Client: The target is a DUF2829 domain-containing protein from Bacteroidales, possibly just one domain of it, and the binder is a nanobody.

Target sequence: MTKSEALKAMQEGQKVTHRFFTSHEWMTIENGKILFEDGGTCTISDFFHFRSDSIWENGWELYTNTNNHGNK

Starting nanobody: QVQLQESGGGLVQPGGSLRLSCAASGFTFSDYRMRWYRQAPGEEREFVAFISSSGDRINYADSVKGRFTISRDNGKNTLYLQMNSLKPEDTAVYFCVARDGAGRNSWGQGTQVTVSS

Predicted complex (target, then binder):
Amino acid sequence: MTKSEALKAMQEGQKVTHRFFTSHEWMTIENGKILFEDGGTCTISDFFHFRSDSIWENGWELYTNTNNHGNK
Amino acid sequence: QVQLQESGGGLVQPGGSLRLSCAASGFTFSDYRMRWYRQAPGEEREFVAFISSSGDRINYADSVKGRFTISRDNGKNTLYLQMNSLKPEDTAVYFCVARDGAGRNSWGQGTQVTVSS
């Protein structure tokens, strides 16, 4: 999914991951800020300030609560 | 400049134990969320454990729950992973990871853990 689709999904309370995230990394939007899986937060602007390359425009997907991303 | 150095890896038999350490420097360790990841040959890096900056929130991958314990000593700038009841599938390079406020990860070089009879 695209960045725009991922932002919309997060604004609706869904968790997303990216192909360059490691396993169990997800994020969502809560109270207008990025919320990470470890409880950390940052602004949407700050998150994308460091991720401005075109690789971040795509490669997003909904995070599913599977046992492992490495499927054993 | 975040610097992370893992140690304590080695060769151990199934059912054995190891304690990994990660020495941190070049940043305010007590402000960083810390993690262990592992990578087996030919596999992607896999989450193992997380600990919050104060140590009040901890989470584990399902595959290691009940066997591994993450901890930190903010006075010594050191992260730990106690690994008990080790299995062959735990064989991997184990990485210490520091995570900043924007969710960027800084990685150590890794320490090899091999579980084999």

What is the site like?

Consultant: It includes acidic target loop residues Glu25, Glu37 and Asp38, a loop stretch around Thr22, strand residues Phe36 and Cys42, and helical Asp46, Phe47 and Phe50. Numbering runs sequentially along each chain, with no antibody scheme. All structures and binding changes here come from computed models, not measurements.

Client: Substitutions are always in the nanobody, and the partners I name are the target's. Take Arg35Lys in CDR1 with Gly101Ala and Asn105Arg in CDR3. Arg35 forms salt bridges with Glu25, Glu37 and Asp38; Gly101 grazes Phe36, Thr41 and Cys42; Asn105 hydrogen-bonds to Glu25. Would binding suffer?

Consultant: No, it is predicted to improve, so this mutant becomes the parent, the design to build on and compare against. Lys35 keeps Glu37 and Asp38, while Ala101 remains peripheral. Arg105 forms a salt bridge with Glu25 and hydrogen-bonds to the target's Phe20 backbone. Binder Arg99 releases Glu25, and framework Tyr37 and Phe47 lose hydrogen bonds to target Ser23. Redistributed charge pairing may help, though no substitution is isolated.

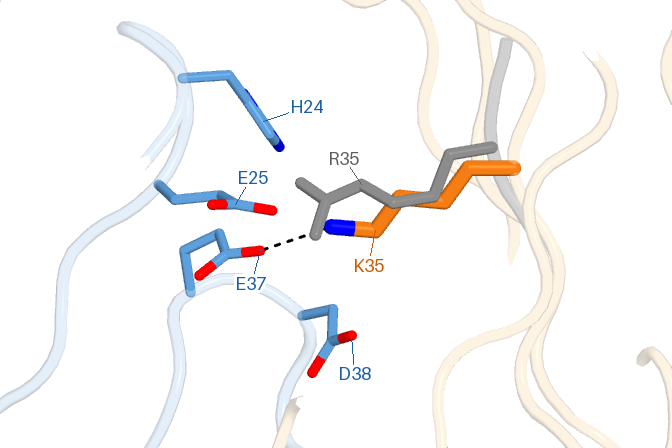
Arg35Lys near target Glu25, Glu37 and Asp38, with the old side chain gray, the new one orange and target residues blue. Each close-up shows one of several predicted models, with close polar atoms joined by dashes; the text counts only contacts that most of the models share.

Client: Next are Arg33Gln, Arg57Met and Arg99His. Arg33 in CDR1 pairs with Asp38 and touches Gly40; Arg57 in CDR2 hydrogen-bonds to the Asp38 backbone; Arg99 in CDR3 pairs with Glu37 and Asp38 and touches Phe36. Which binds more strongly, mutant or parent?

Consultant: The parent, by a wide predicted margin. The mutant has no reliable placement, plausibly because so much positive charge leaves the acidic patch.

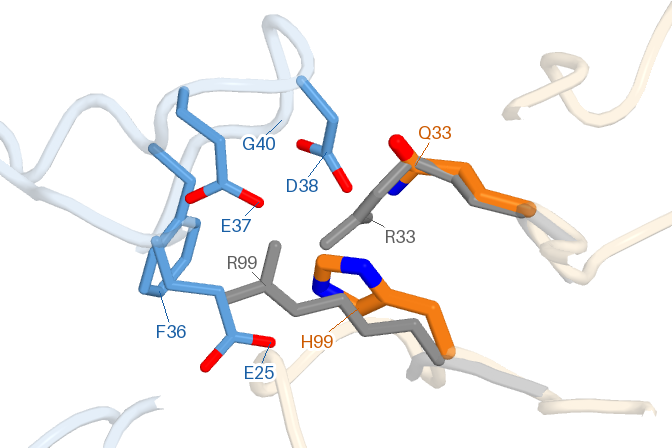
Arg99His and Arg33Gln overlaid on the parent's pose, near target Glu37, Asp38 and Gly40.

Client: Do Lys35Arg, Arg104Pro and Arg105Asp enhance binding? Lys35 pairs with Glu37 and Asp38, Arg104 in CDR3 rests against target Phe50, and Arg105 pairs with Glu25.

Consultant: No, predicted binding drops sharply, leaving the pose uncertain. Aspartate may repel target Glu25, and proline may distort CDR3.

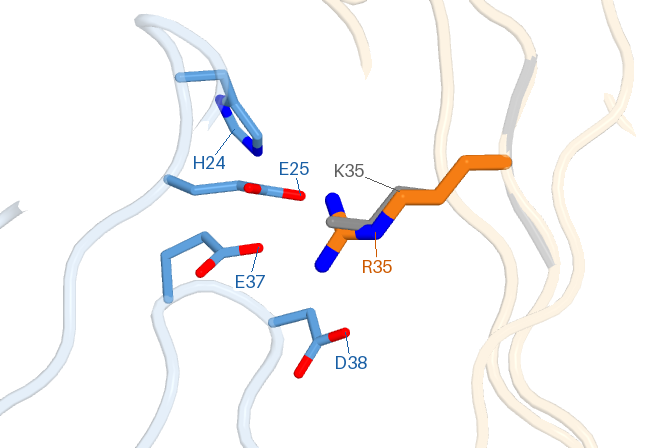
Lys35Arg superimposed on the parent's pose, beside target Glu25, Glu37 and Asp38.

Client: How do Arg99Tyr, Ala101Phe and Arg104Trp affect the bound state? Arg99 holds Glu37 and Asp38, Ala101 skims Cys42, and Arg104 meets target Phe50.

Consultant: It is greatly destabilised in the model, with no dependable pose. Aromatic rings offer hydrophobic surface but cannot replace the salt bridges at binder position 99, which may be the cost.

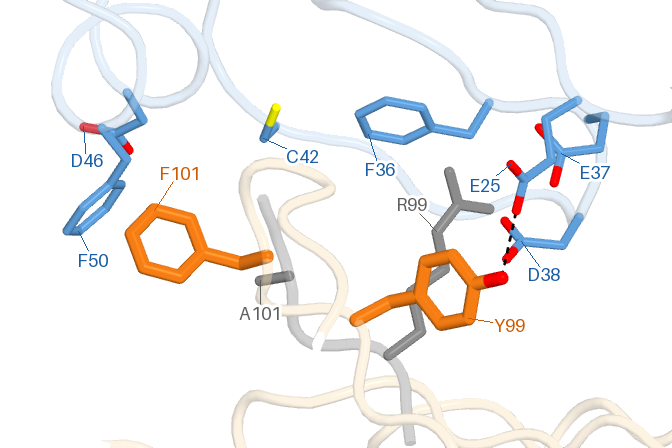
Arg99Tyr and Ala101Phe with target Phe36, Glu37, Asp38, Cys42 and Asp46.

Client: What's the verdict on Lys35Arg with Arg99Lys? Both existing residues pair with Glu37 and Asp38.

Consultant: Unfavorable: predicted binding is far weaker and the arrangement unresolved. Charge is preserved and Arg35 is present in the starting design, so the contacts don't explain this.

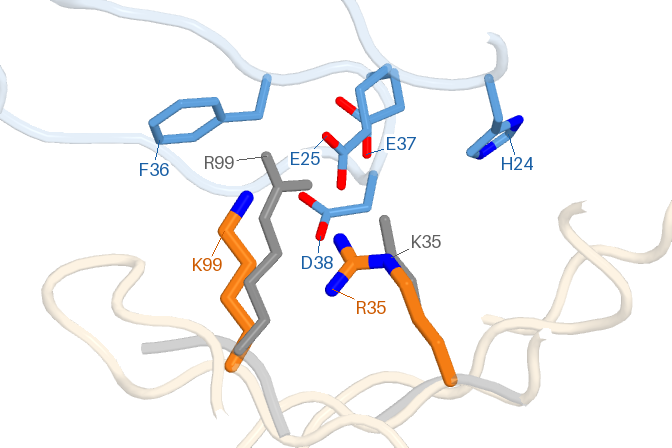
Arg99Lys and Lys35Arg laid onto the parent's pose, near target Glu25, Glu37 and Asp38.

Client: If those same partners of Glu37 and Asp38 change through Lys35Thr and Arg99Tyr, would binding suffer?

Consultant: Yes, severely, according to the prediction, and no trustworthy complex emerges. Hydroxyl groups are probably poor replacements for positive charges beside clustered carboxylates.

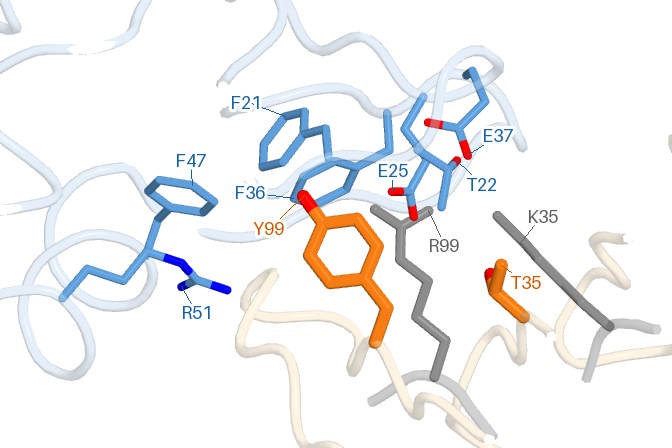
Arg99Tyr and Lys35Thr with target Glu25, Phe36 and Glu37.

Client: Rank Ala101Pro plus Arg105Asp against the parent. Ala101 brushes Phe36, Thr41 and Cys42; Arg105 engages Glu25 and the Phe20 backbone.

Consultant: The parent is expected to bind much more strongly. The mutant's position is unclear, but it again brings an acid toward target Glu25 and a backbone-restricting proline into CDR3.

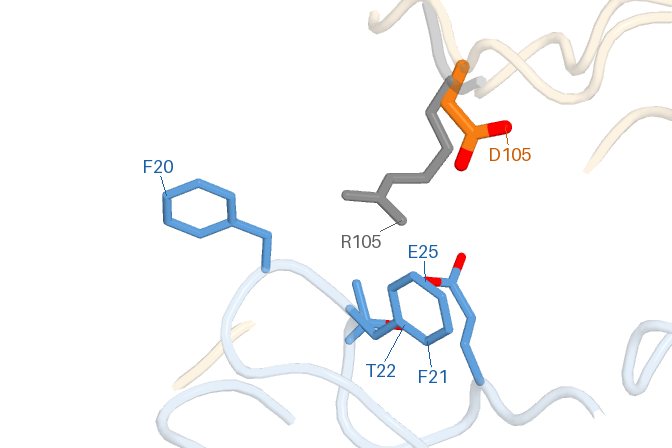
Arg105Asp overlaid on the parent's pose, near target Phe20, Thr22 and Glu25.

Client: Do Phe50Leu and Arg57Tyr in CDR2 enhance binding? Binder Phe50 lies against Asp38, and Arg57 hydrogen-bonds to that residue's backbone.

Consultant: No, they greatly reduce modelled binding, and the docking is unreliable. Leucine may cover target Asp38 less well than a ring, though the effect of Tyr57 cannot be separated.

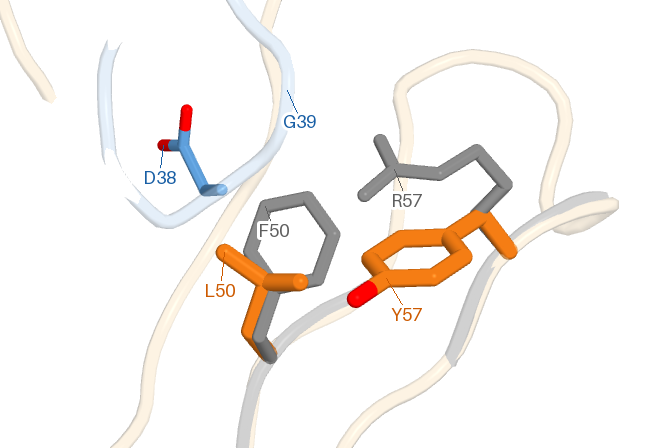
Arg57Tyr and Phe50Leu placed on the parent's pose, beside target Asp38 and Gly39.

Client: What happens to the bound state with Arg57Lys, Arg99Tyr and Arg105Glu? These arginines contact, respectively, the Asp38 backbone, the Glu37 and Asp38 carboxylates, and Glu25.

Consultant: It is predicted to be heavily destabilised, without a settled pose. Removing a positive charge and reversing another likely makes the binder a poor match for this acidic surface.

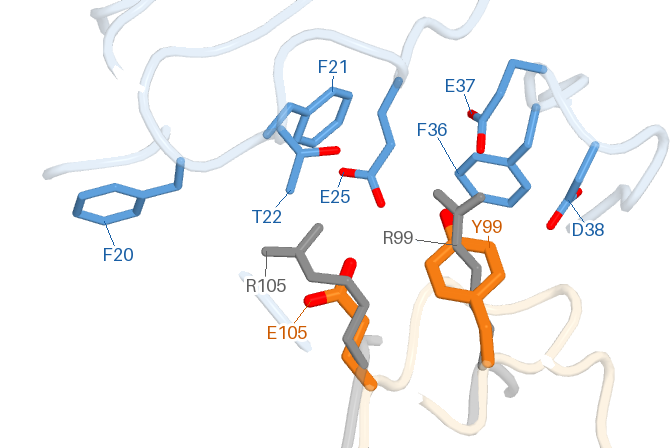
Arg105Glu and Arg99Tyr superimposed on the parent's pose, near target Glu25, Glu37 and Asp38.

Client: Your verdict on Arg99Asn, Arg104Pro and Arg105Gly? Arg99 and Arg105 pair with the acidic patch, while Arg104 touches target Phe50.

Consultant: Unfavorable, with far weaker computed binding and no credible placement. Asparagine is short and neutral, glycine has no side chain to offer, and proline may reshape the loop.

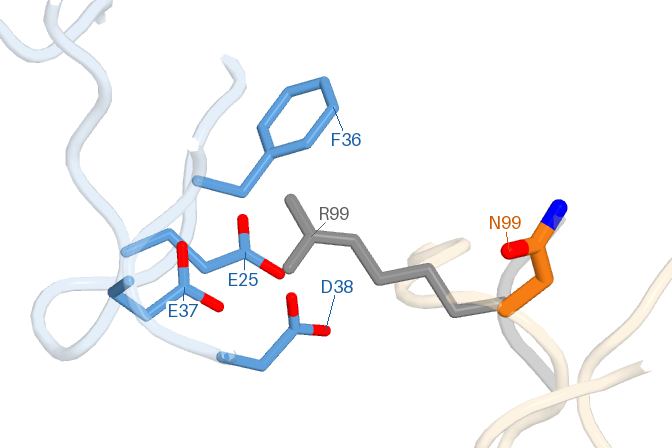
Arg99Asn laid onto the parent's pose, near target Glu25, Phe36, Glu37 and Asp38.

Client: Would binding suffer with Ala102Phe and Arg105Thr? Ala102 in CDR3 touches target Phe50, and its backbone hydrogen-bonds to Arg51; Arg105 pairs with Glu25.

Consultant: Yes, the predicted loss is large and the pose doubtful. Phenylalanine may be too bulky beside the target helix, while threonine gives up the salt bridge.

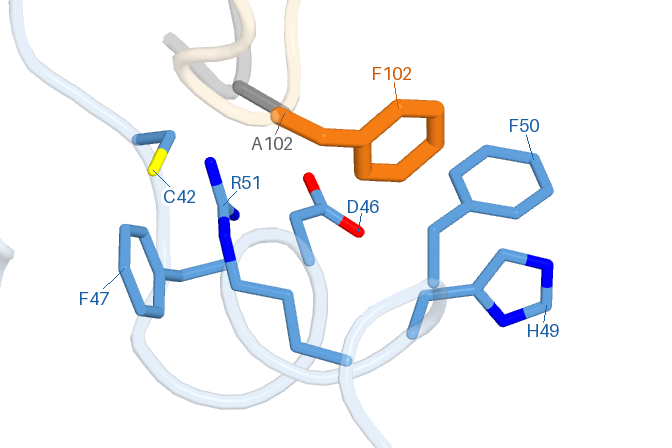
Ala102Phe among target Cys42, Asp46, Phe47, Phe50 and Arg51.

Client: Which is stronger, the parent or the mutant with Phe50Leu, Arg104Lys and Arg105Tyr? Binder Phe50 covers Asp38, Arg104 meets target Phe50, and Arg105 holds Glu25.

Consultant: The parent appears far stronger in the prediction, which cannot place the mutant with confidence. Lysine keeps the charge but lacks arginine's flat guanidinium group, which can suit an aromatic neighbour. Any of these substitutions could be responsible.

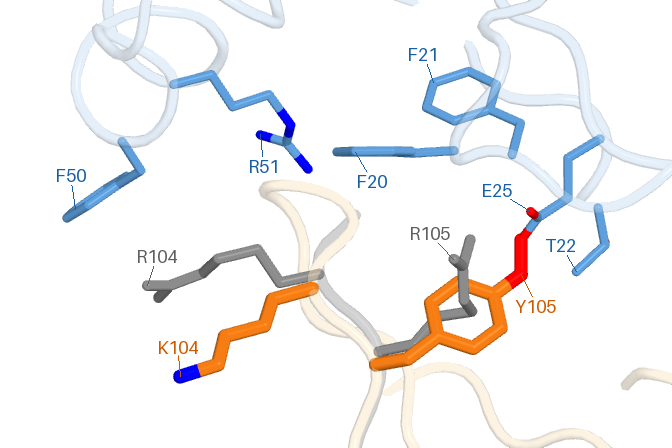
Arg105Tyr and Arg104Lys with target Phe20, Glu25, Phe50 and Arg51.

Client: Do Arg99Glu, Ala101Leu and Ala102Lys enhance binding? Arg99 pairs with Glu37 and Asp38, Ala101 grazes Cys42, and Ala102 contacts target Phe50 and Arg51.

Consultant: No, expected binding falls steeply, with no convincing pose. Glu99 would face like charges, and Lys102 would bring a charge to a partly hydrophobic surface.

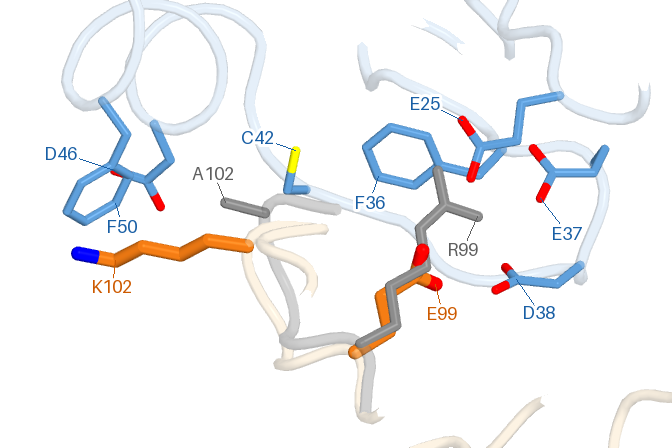
Ala102Lys and Arg99Glu overlaid on the parent's pose, near target Glu37, Asp38, Asp46 and Phe50.

Client: How would you characterise the bound state with Phe50Trp and Ala102Val? Binder Phe50 rests on Asp38; Ala102 touches target Phe50 and bonds to Arg51 through its backbone.

Consultant: It is predicted to be stabilised, and this becomes the parent. Trp50 spans target Glu37 and Asp38. Val102 keeps alanine's contacts and adds Cys42 and Asp46. Elsewhere in the binder, Tyr37 regains its bond to the target's Ser23 backbone, Arg105 reaches target Thr22, and Arg57 loses its bond to Asp38. Modest enlargement probably fills space better, though either substitution could account for the gain.

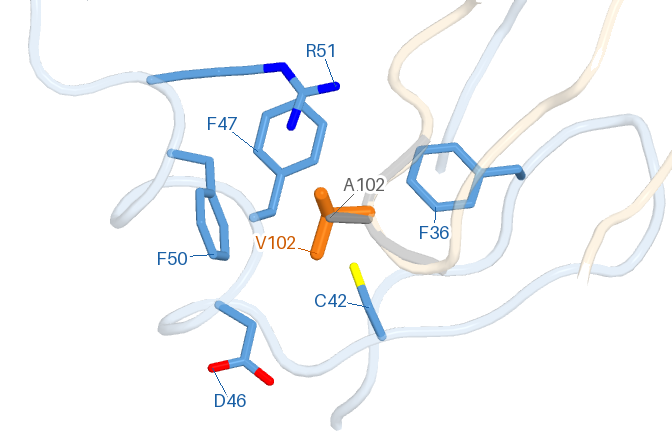
Ala102Val among target Cys42, Asp46, Phe47, Phe50 and Arg51.

Client: What's the verdict on Arg99His with Gly103Leu? Arg99 pairs with Glu37 and Asp38 and touches Glu25 and Phe36; Gly103 in CDR3 just brushes Phe36 and Arg51.

Consultant: Unfavorable: modelled binding is much weaker and the geometry uncertain. Histidine is shorter and mostly neutral, and leucine may not tolerate the backbone shape that glycine allows.

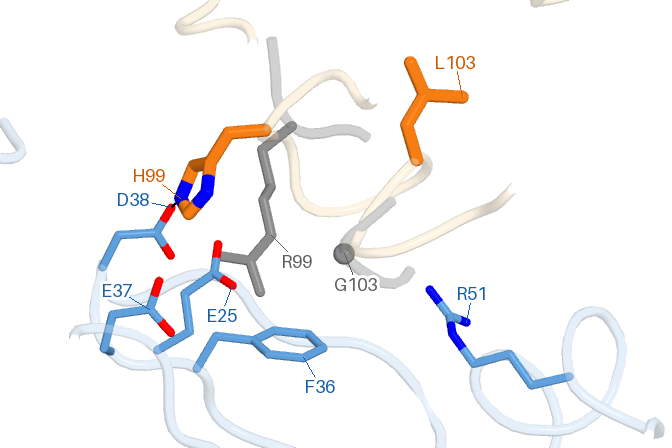
Arg99His and Gly103Leu with target Phe36, Glu37, Asp38 and Arg51.

Client: Would Arg104Ser and Arg105Lys hurt binding? Arg104 leans on target Phe50, while Arg105 contacts Phe20, Thr22 and Glu25.

Consultant: Yes, a large drop is predicted, with no firm pose. Serine is probably too short to preserve the contact with target Phe50, though Lys105 may contribute.

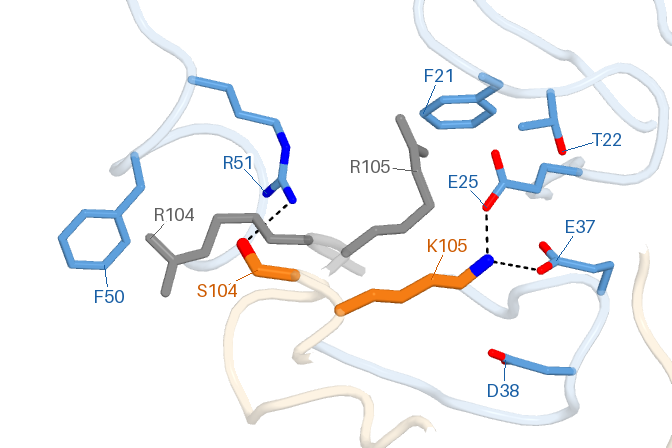
Arg105Lys and Arg104Ser with target Thr22, Glu25 and Phe50.

Client: Rank Arg33Leu plus Ala101Glu against the parent. Arg33 pairs with Asp38 and touches Gly40; Ala101 skims Phe36, Thr41 and Cys42.

Consultant: The parent leads by far in predicted binding, and the mutant lacks a reliable orientation. Losing a salt bridge while adding negative charge plausibly works against this acidic site.

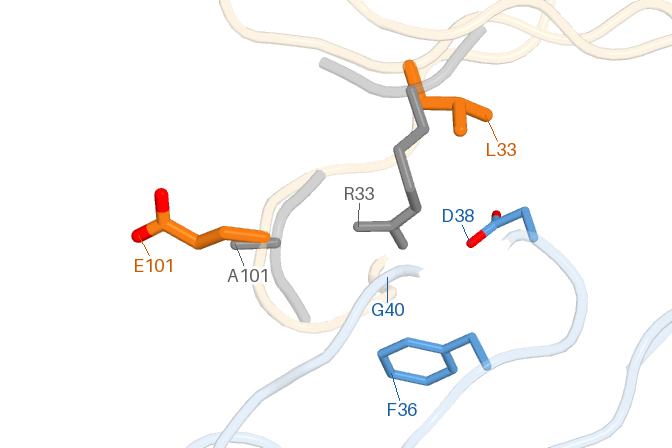
Arg33Leu and Ala101Glu with target Phe36, Asp38 and Gly40.

Client: Do Arg104Lys and Arg105Lys enhance binding? Arg104 meets target Phe50, and Arg105 engages Thr22, Glu25 and the Phe20 backbone.

Consultant: No, computed binding is greatly reduced and the pose indeterminate. Charge is unchanged, so side-chain shape may matter, perhaps against target Phe50.

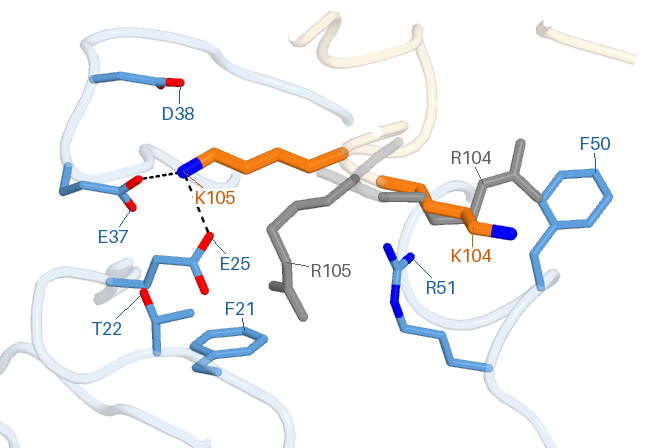
Arg105Lys and Arg104Lys with target Thr22, Glu25 and Phe50.

Client: How does the bound state respond to Arg99Lys, Ala101Tyr and Arg105Leu? Arg99 pairs with Glu37 and Asp38, Ala101 only grazes Phe36, Thr41 and Cys42, and Arg105 contacts Phe20, Thr22 and Glu25.

Consultant: It is stabilised in the prediction, and these substitutions are kept. Lys99 pairs with target Glu25 and Glu37 and touches Phe36. Tyr101 lies against Cys42 and Asp46, hydrogen-bonding to the latter, while Leu105 retains only the Thr22 contact. Lys99 may free position 105 from needing a charge by taking over Glu25, as tyrosine extends the interface. Since Lys99 fares badly in the mutant with Arg35, context seems important.

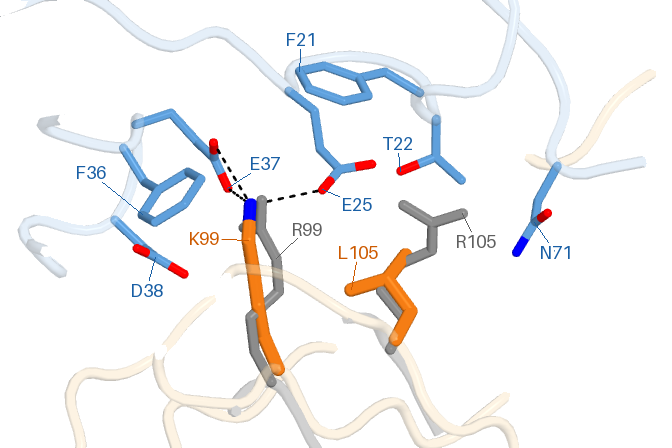
Arg99Lys and Arg105Leu with target Thr22, Glu25, Phe36 and Glu37.

Client: Which design is best overall?

Consultant: That last mutant, with a confidently modelled interface and far stronger predicted binding than the start. Its net substitutions are Arg35Lys, Phe50Trp, Arg99Lys, Gly101Tyr, Ala102Val and Asn105Leu.

Final nanobody: QVQLQESGGGLVQPGGSLRLSCAASGFTFSDYRMKWYRQAPGEEREFVAWISSSGDRINYADSVKGRFTISRDNGKNTLYLQMNSLKPEDTAVYFCVAKDYVGRLSWGQGTQVTVSS

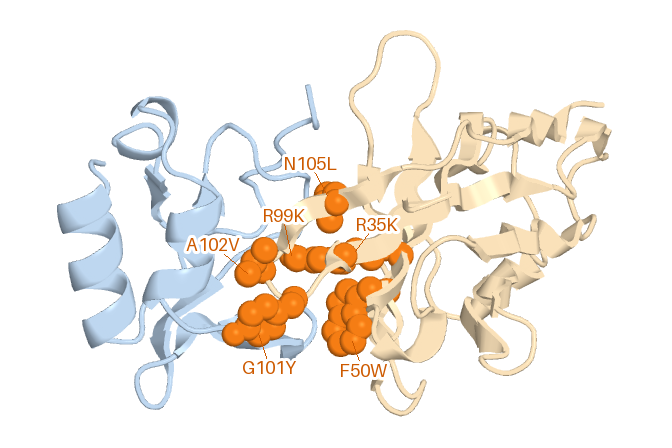
The final complex, with the target pale blue, the binder pale orange and side chains differing from the start as orange spheres.

Client: What does this target want from a binder?

Consultant: The predictions favor positive side chains at binder positions 33, 35 and 99, facing target Glu25, Glu37 and Asp38, with a broad aromatic such as Trp50 alongside. Toward the target helix, they favor Tyr101 bonding to Asp46, a compact hydrophobe such as Val102, and retaining Gly103 and Arg104, which meet target Arg51 and Phe50 respectively. Binder Tyr37, Phe47, Leu105 and Trp107 cover the target loop from Thr22 to His24.

They disfavor neutral or acidic residues at binder position 99, acids at 101 or 105, prolines in CDR3, and large side chains at 102. Even exchanging arginine and lysine needs care. Every mutant combines substitutions, so these preferences are inferences about residues working together.